Engineer: The target is adenylyl-sulfate kinase from the Terrabacteria group: MSNGLTVWFTGLPSSGKTTIAHALEKRLLDAGLRVEVLDGDVVRTHLTKGLGFSKEDRDENIRRIGFVADLLSRNGVIVICSAISPYRAIRDEVRELHDGRFLEVYVSTPVDVCAKRDVKGLYAKQKAGEMNGLTGVDDPYEPPLTPEVVVPTHEQTLDESVETVWRALHS

The starting binder is a nanobody, numbered sequentially along its chain: EVQLVESGGGLVQPGRSLTLSCAASGFTLSDGISGWYRQAPGKQRELVAAINGGNTKYADSVKGRFTISRDNAKNSIYLQMNSLRPEDTALYYCAALDFKENGIYWGQGTQVTVSS

Predicted complex (target, then binder):
């Protein structure tokens, strides 16, 4: 627990990854640990400068988040990243940068469950033609091949999901 | 709820100018990337211009003729289209990228027709 670590959530929109990330953050802070969440408004504003809509620019956004997470985790901070990161290659690049300080959490909720939940109305907007490029619908999502943790939120409670990640942090 | 509403399209003669507007609600345009796409009949939707912070990007085919701008107070973006050509004829869409959700919000589109 004296060493930093990056907890990297990946999964479909509405899979529950942000909800789990927020609950985990609260629990880590209550335990007296130093925690940073790298997908807040201020971080996003600074890290997206100069980027456009292209896949290359979206990958660059993920690369920048990974670089900051590496610096923080090397200095004893537990870093939580829940920005959507659909492509395996860029996630693996970030993993390699961390030299083992990387806990990849695959929130494995199937797309049909995510679409039924539709927490932010994104799937409904895509169906109505008001959004496209939605990961797992219009654009590919590439599950991780070797995640440290798999969280099937459709088969367990939020508390069970958070506990699964918590235990992995302490193993 | 995020909505993007375009206006300003129409029929214009080649060589003339047109300004498109897009007003956003439910999403603050200054917090991310927004821009304009277009789709001509029988073609794929293509990026025309994007703005993110102080940075702008343009498709090669419109560079020097089109200018994107943003008015943060009105939560709006604009596309000034000068020296219009028949090839610019398309349905023009306002777009905003949600980095957190990795999706692009779209407006309903506004038609620009440049008579040959």
């Amino acid at each position: 627990m004296s060493n930093g670590l990056t907890v990297w959530f990946t999964g479909l929109p509405s899979s529950g990854k942000t909800t789990i990330a927020h609950a985990l953050e609260k629990r880590l802070l209550d335990a007296g640990l130093r925690v940073e969440v790298l997908d807040g408004d201020v971080v996003r504003t600074h890290l997206t400068k100069g980027l456009g809509f292209s896949k290359e620019d979206r990958d660059e956004n993920i690369r920048r988040i990974g670089f900051v997470a590496d610096l923080l985790s090397r200095n004893g901070v537990i870093v939580i990243c829940s920005a959507i990161s659909p492509y395996r290659a860029i996630r693996d690049e970030v993993r390699e940068l961390h030299d083992g300080r990387f806990l990849e959490v695959y929130v494995s909720t199937p797309v049909d469950v995510c679409a039924k939940r539709d927490v932010k109305g994104l799937y409904a907007k895509q169906k109505a033609g008001e959004m496209n490029g939605l990961t797992g619908v219009d654009d590919p999502y590439e599950p991780p091949l070797t995640p440290e943790v798999v969280v099937p939120t459709h088969e367990q409670t939020l508390d069970e999901s958070v506990e699964t990640v918590w235990r992995a942090l302490h193993s | 709820e995020v909505q993007l509403v375009e206006s300003g399209g129409g029929l214009v003669q080649p060589g003339r100018s047109l300004t498109l507007s897009c007003a956003a609600s439910g999403f603050t345009l200054s917090d991310g990337i927004s821009g304009w796409y277009r789709q001509a009949p029988g073609k794929q939707r293509e990026l025309v211009a994007a703005i993110n912070g102080g940075n702008t990007k343009y498709a090669d085919s419109v560079k020097g003729r089109f200018t994107i701008s943003r008015d943060n107070a009105k939560n709006s973006i604009y596309l000034q289209m000068n020296s219009l050509r028949p090839e610019d004829t398309a349905l023009y869409y306002c777009a905003a990228l949600d980095f957190k959700e990795n999706g692009i919000y779209w407006g309903q589109g506004t038609q620009v027709t440049v008579s040959s």

What is the site like?

Analyst: It combines helices and loops. Target F53 sits in a glycine-rich loop, D39, D41, R44, R58 and K120 supply charges, and another loop carries E130 to N132. All structures and binding effects here are predictions, so experiments might show something different.

Engineer: What happens to binding if we go with I104F in CDR3?

Analyst: It is predicted to get weaker. Neither the start nor this aromatic mutant can be placed reliably on the target, so contacts offer no explanation. The start remains the working design.

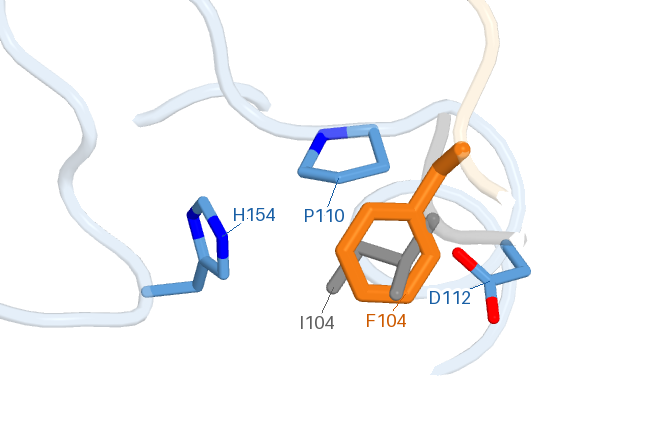
I104F near target P110, D112 and H154, with the old binder laid onto the new pose, the old side chain gray, the new one orange and target residues blue. Throughout, dashed lines are the polar contacts of just the one model drawn; some don't hold up in repeat predictions, and the text doesn't count them.

Engineer: Does G35W in CDR1 make this a weaker binder?

Analyst: Yes, weaker by prediction. It puts a bulky ring where there was no side chain, but the binding pose stays uncertain, as does the cause. We keep glycine.

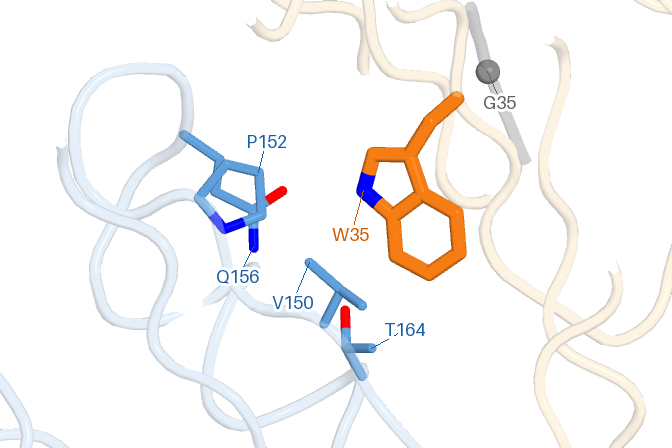
G35W near target V150, P152, Q156 and T164, with the old binder laid onto the new pose.

Engineer: Does S34L, next door, compromise binding?

Analyst: Yes, it is expected to. A small polar residue becomes larger and hydrophobic, again with no dependable pose to interpret. Serine stays.

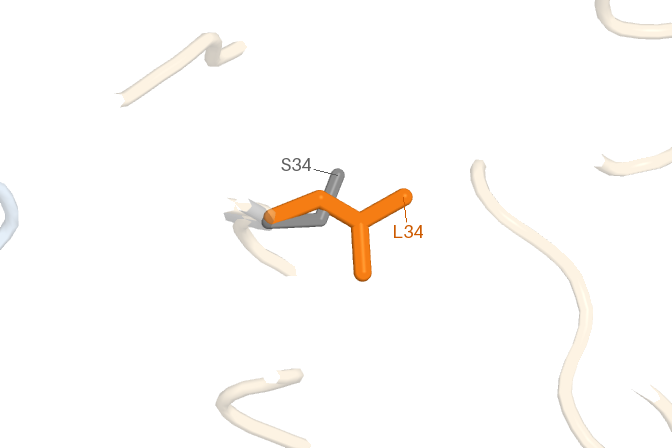
S34L, with the old binder laid onto the new pose and no target residue close enough to draw.

Engineer: Is D31I in CDR1 favourable or unfavourable?

Analyst: Favourable, by a large predicted margin. The nanobody now adopts a credible pose, with its I31 against target D41. An aspartate there would plausibly repel D41, whereas isoleucine offers uncharged packing surface. This mutant becomes the working design.

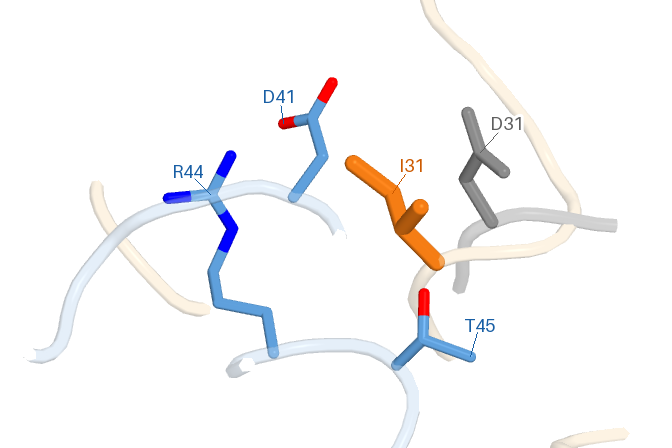
D31I with target D41, R44 and T45.

Engineer: Should I expect N102S in CDR3 to leave binding intact, or change it?

Analyst: Leave it intact, according to the prediction. Asparagine hydrogen-bonds to target R58 and T135 and rests against R58. The shorter serine keeps only the T135 bond, suggesting that this position's R58 contact is dispensable. N102 stays.

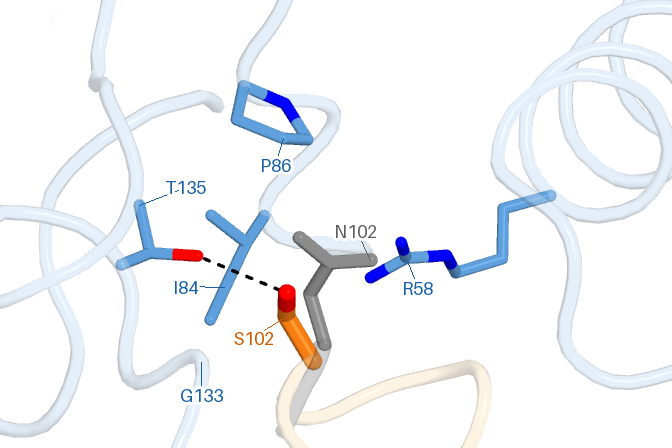
N102S with target R58, I84, P86 and T135.

Engineer: What happens with I33A in CDR1?

Analyst: Predicted binding improves. Alanine touches target G52 and F53, as isoleucine does. Elsewhere, binder I31 gains packing against target R44 and a backbone hydrogen bond to T48, while binder K100 meets target D39. The smaller side chain may let the surfaces settle closer. We carry it forward.

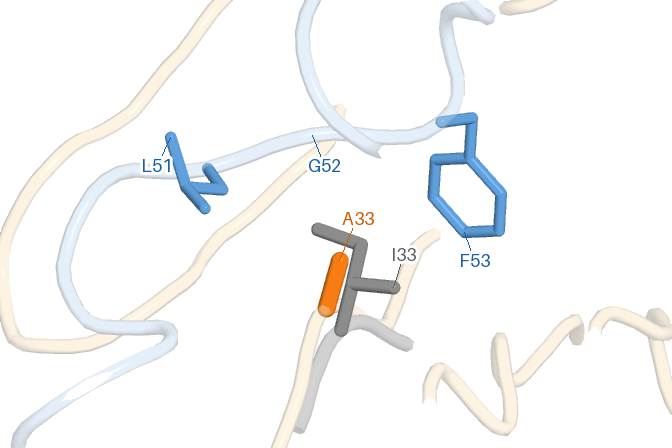
I33A with target L51, G52 and F53.

Engineer: Does N55V in CDR2 make the binder weaker?

Analyst: No, it is modelled as stronger. Valine keeps asparagine's contact with target G50 and adds K49, whose long hydrocarbon stem may suit a nonpolar neighbour. Binder N52 also gains a hydrogen bond to target T48. V55 joins the working design.

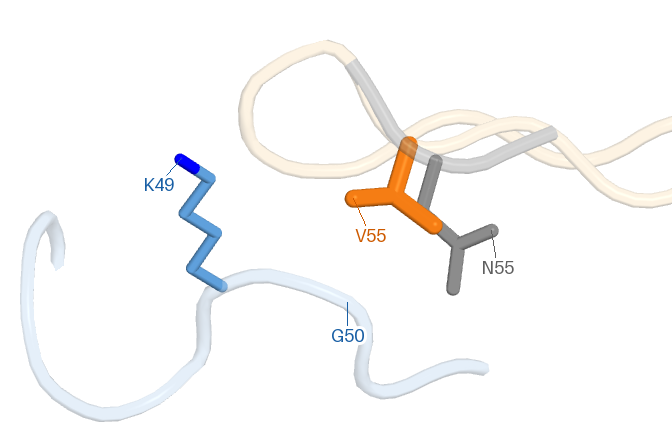
N55V with target K49 and G50.

Engineer: Does G35K compromise binding relative to the working design?

Analyst: Yes, the predicted loss is large. Binder G35 only grazes target F53, and with lysine there is no longer a reliable pose. A long, charged side chain probably cannot fit beside that ring. We keep glycine.

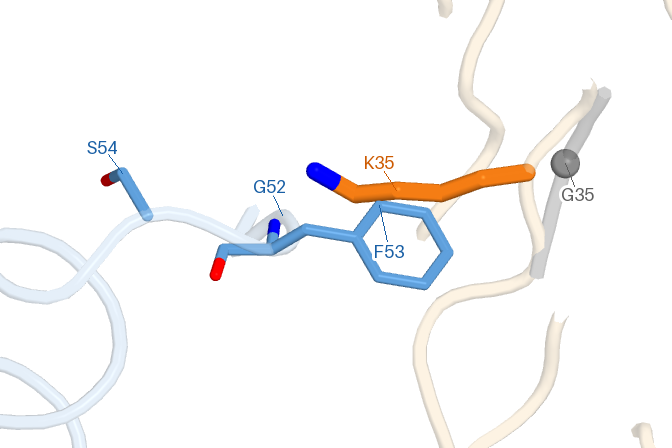
G35K laid onto the earlier design's pose, with target G52, F53 and S54.

Engineer: Is E101W in CDR3 favourable or unfavourable?

Analyst: Neither; the prediction looks neutral. Glutamate forms a salt bridge with target K120 and touches L122, while tryptophan lies against P13, K120 and L122. Binder N102 gains packing with target R58, but binder I31 and K100 lose theirs with target R44 and D39, respectively. These changes may cancel out. E101 stays.

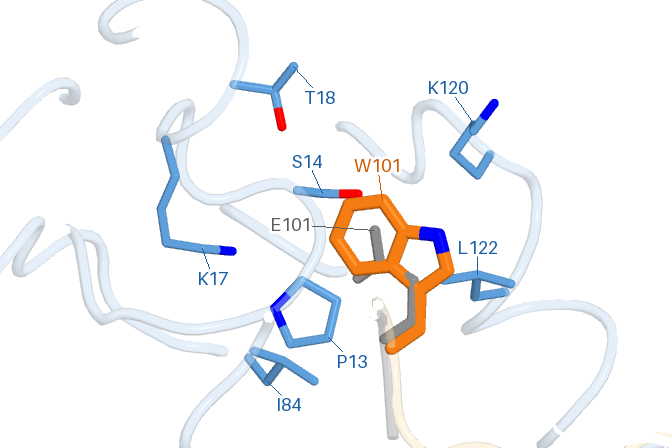
E101W with target P13, K120, L122 and neighbours.

Engineer: Should I expect I104S to change binding?

Analyst: No, expect about the same. Serine gives up isoleucine's contact with target F53 but keeps the backbone hydrogen bond to N132, which may matter more here. Binder W106 loses a hydrogen bond to target N132, and binder E101 gains packing against target K120. We retain I104.

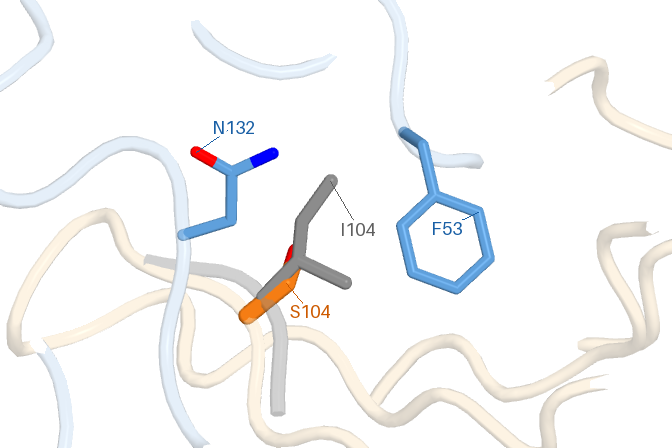
I104S with target F53 and N132.

Engineer: What happens if we go with N102D?

Analyst: Nothing really; computed binding is roughly unchanged. The hydrogen bond to target R58 becomes a salt bridge, and packing shifts from target I84 to P86. The cost of stripping water from the charge may offset the attraction. We keep asparagine.

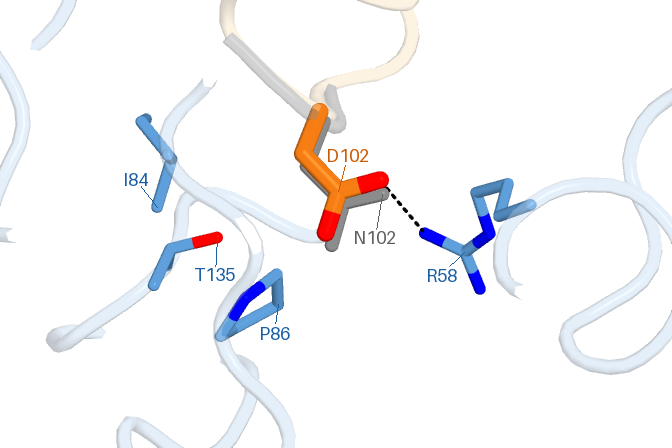
N102D with target R58, I84, P86 and T135.

Engineer: Does K100S in CDR3 make the binder weaker?

Analyst: No, predicted binding is about the same. Serine loses lysine's salt bridge and packing with target D39 and its hydrogen bond to T18, but keeps R44 packing and the backbone bond to I84. Removing a positive charge near target R44 and K120 may compensate. Binder K57 also gains a hydrogen bond to target G50's backbone, while binder I31 loses contact with target R44. K100 stays.

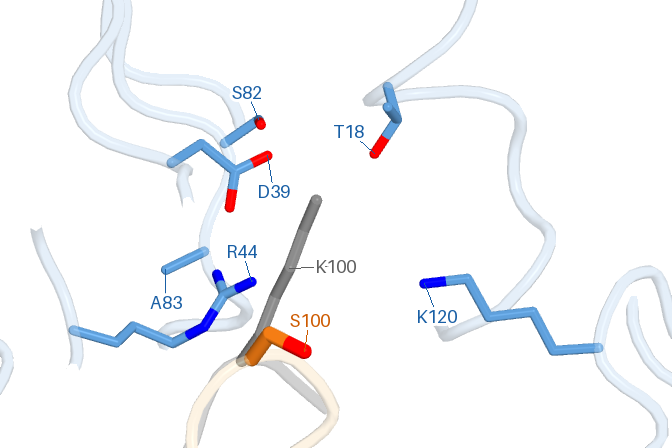
K100S with target T18, D39, R44 and K120.

Engineer: Does G35E compromise binding?

Analyst: Yes, modelled binding weakens. Glutamate makes fuller contact with target F53 than glycine does, but binder L47 and A50 lose their hold on that ring. It seems to displace better, hydrophobic partners, so glycine stays.

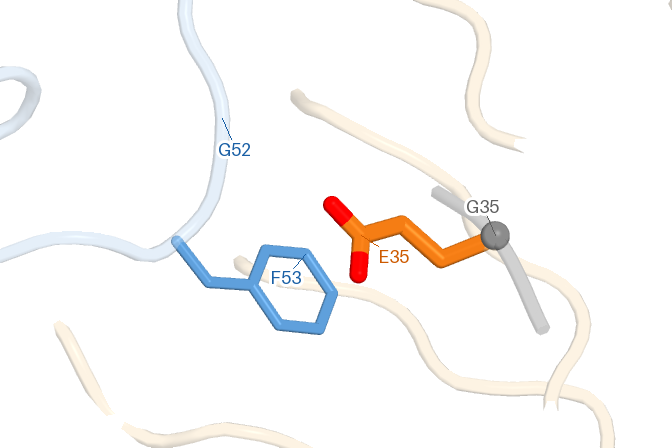
G35E with target G52 and F53.

Engineer: Is S34L favourable or unfavourable in the current working design?

Analyst: Unfavourable, by prediction. Either residue only brushes target F53, so the effect is probably indirect. Binder I31 loses packing with target R44, and binder N52 loses a hydrogen bond to target T48, although binder K57 gains one to target G50's backbone. We keep serine.

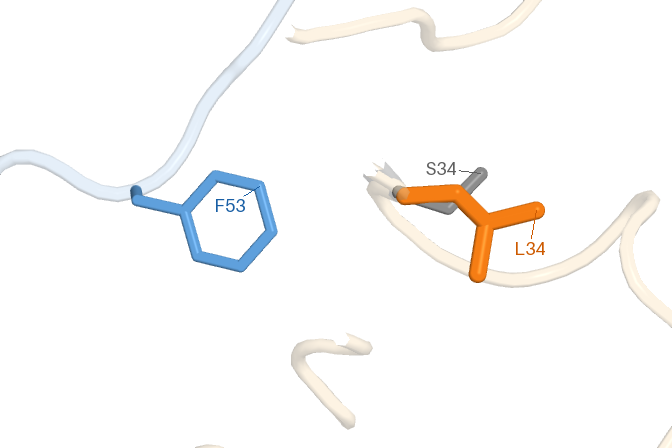
S34L with target F53.

Engineer: Should I expect G35L to leave binding intact, or change it?

Analyst: Expect a large change for the worse. Glycine's light touch on target F53 gives way to no trustworthy pose at all. Leucine is hydrophobic, so with tryptophan, lysine and glutamate also faring worse, the likely problem is size more than charge. G35 stays.

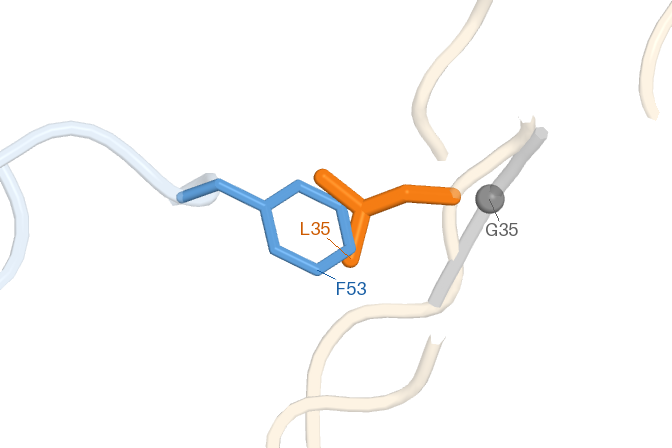
G35L laid onto the earlier design's pose, with target F53.

Engineer: Which design ranks best overall?

Analyst: The one carrying the replacements D31I, I33A and N55V. It is predicted to bind far better than the start, with moderate confidence in its interface: EVQLVESGGGLVQPGRSLTLSCAASGFTLSIGASGWYRQAPGKQRELVAAINGGVTKYADSVKGRFTISRDNAKNSIYLQMNSLRPEDTALYYCAALDFKENGIYWGQGTQVTVSS

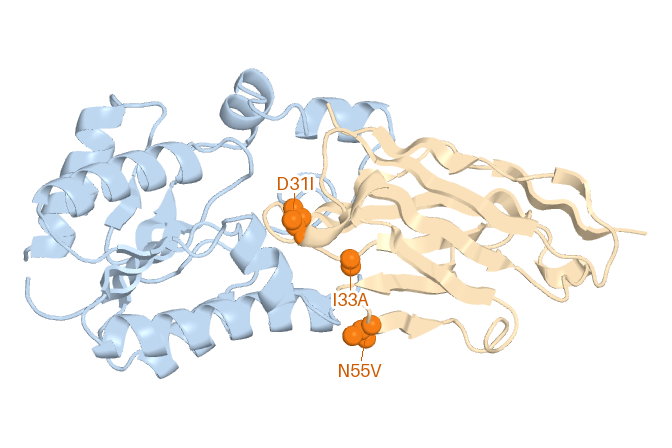
The whole final complex, with the target pale blue, the binder pale orange and side chains that differ from the start as orange spheres.

Engineer: What does this target want from a binder?

Analyst: The predictions favour an uncharged, hydrophobic residue at binder 31 beside target D41, a small one at 33 against target G52 and F53, and a compact nonpolar one at 55 against target K49. Target F53 nestles among binder A33, Y37, L47, A50, A95 and L97. Binder N52 hydrogen-bonds to the target's T48 to L51 stretch, binder F99 meets target L51 and R58, and binder Y105 and W106 lie against target M131, though no mutant tests these residues directly.

Binder 100, 101, 102 and 104 tolerate the replacements tried without clear predicted gain, with 100 and 104 keeping their backbone hydrogen bonds. The predictions favour avoiding aspartate at binder 31, leucine at 34 and added bulk at 35, where glycine appears to leave room for target F53.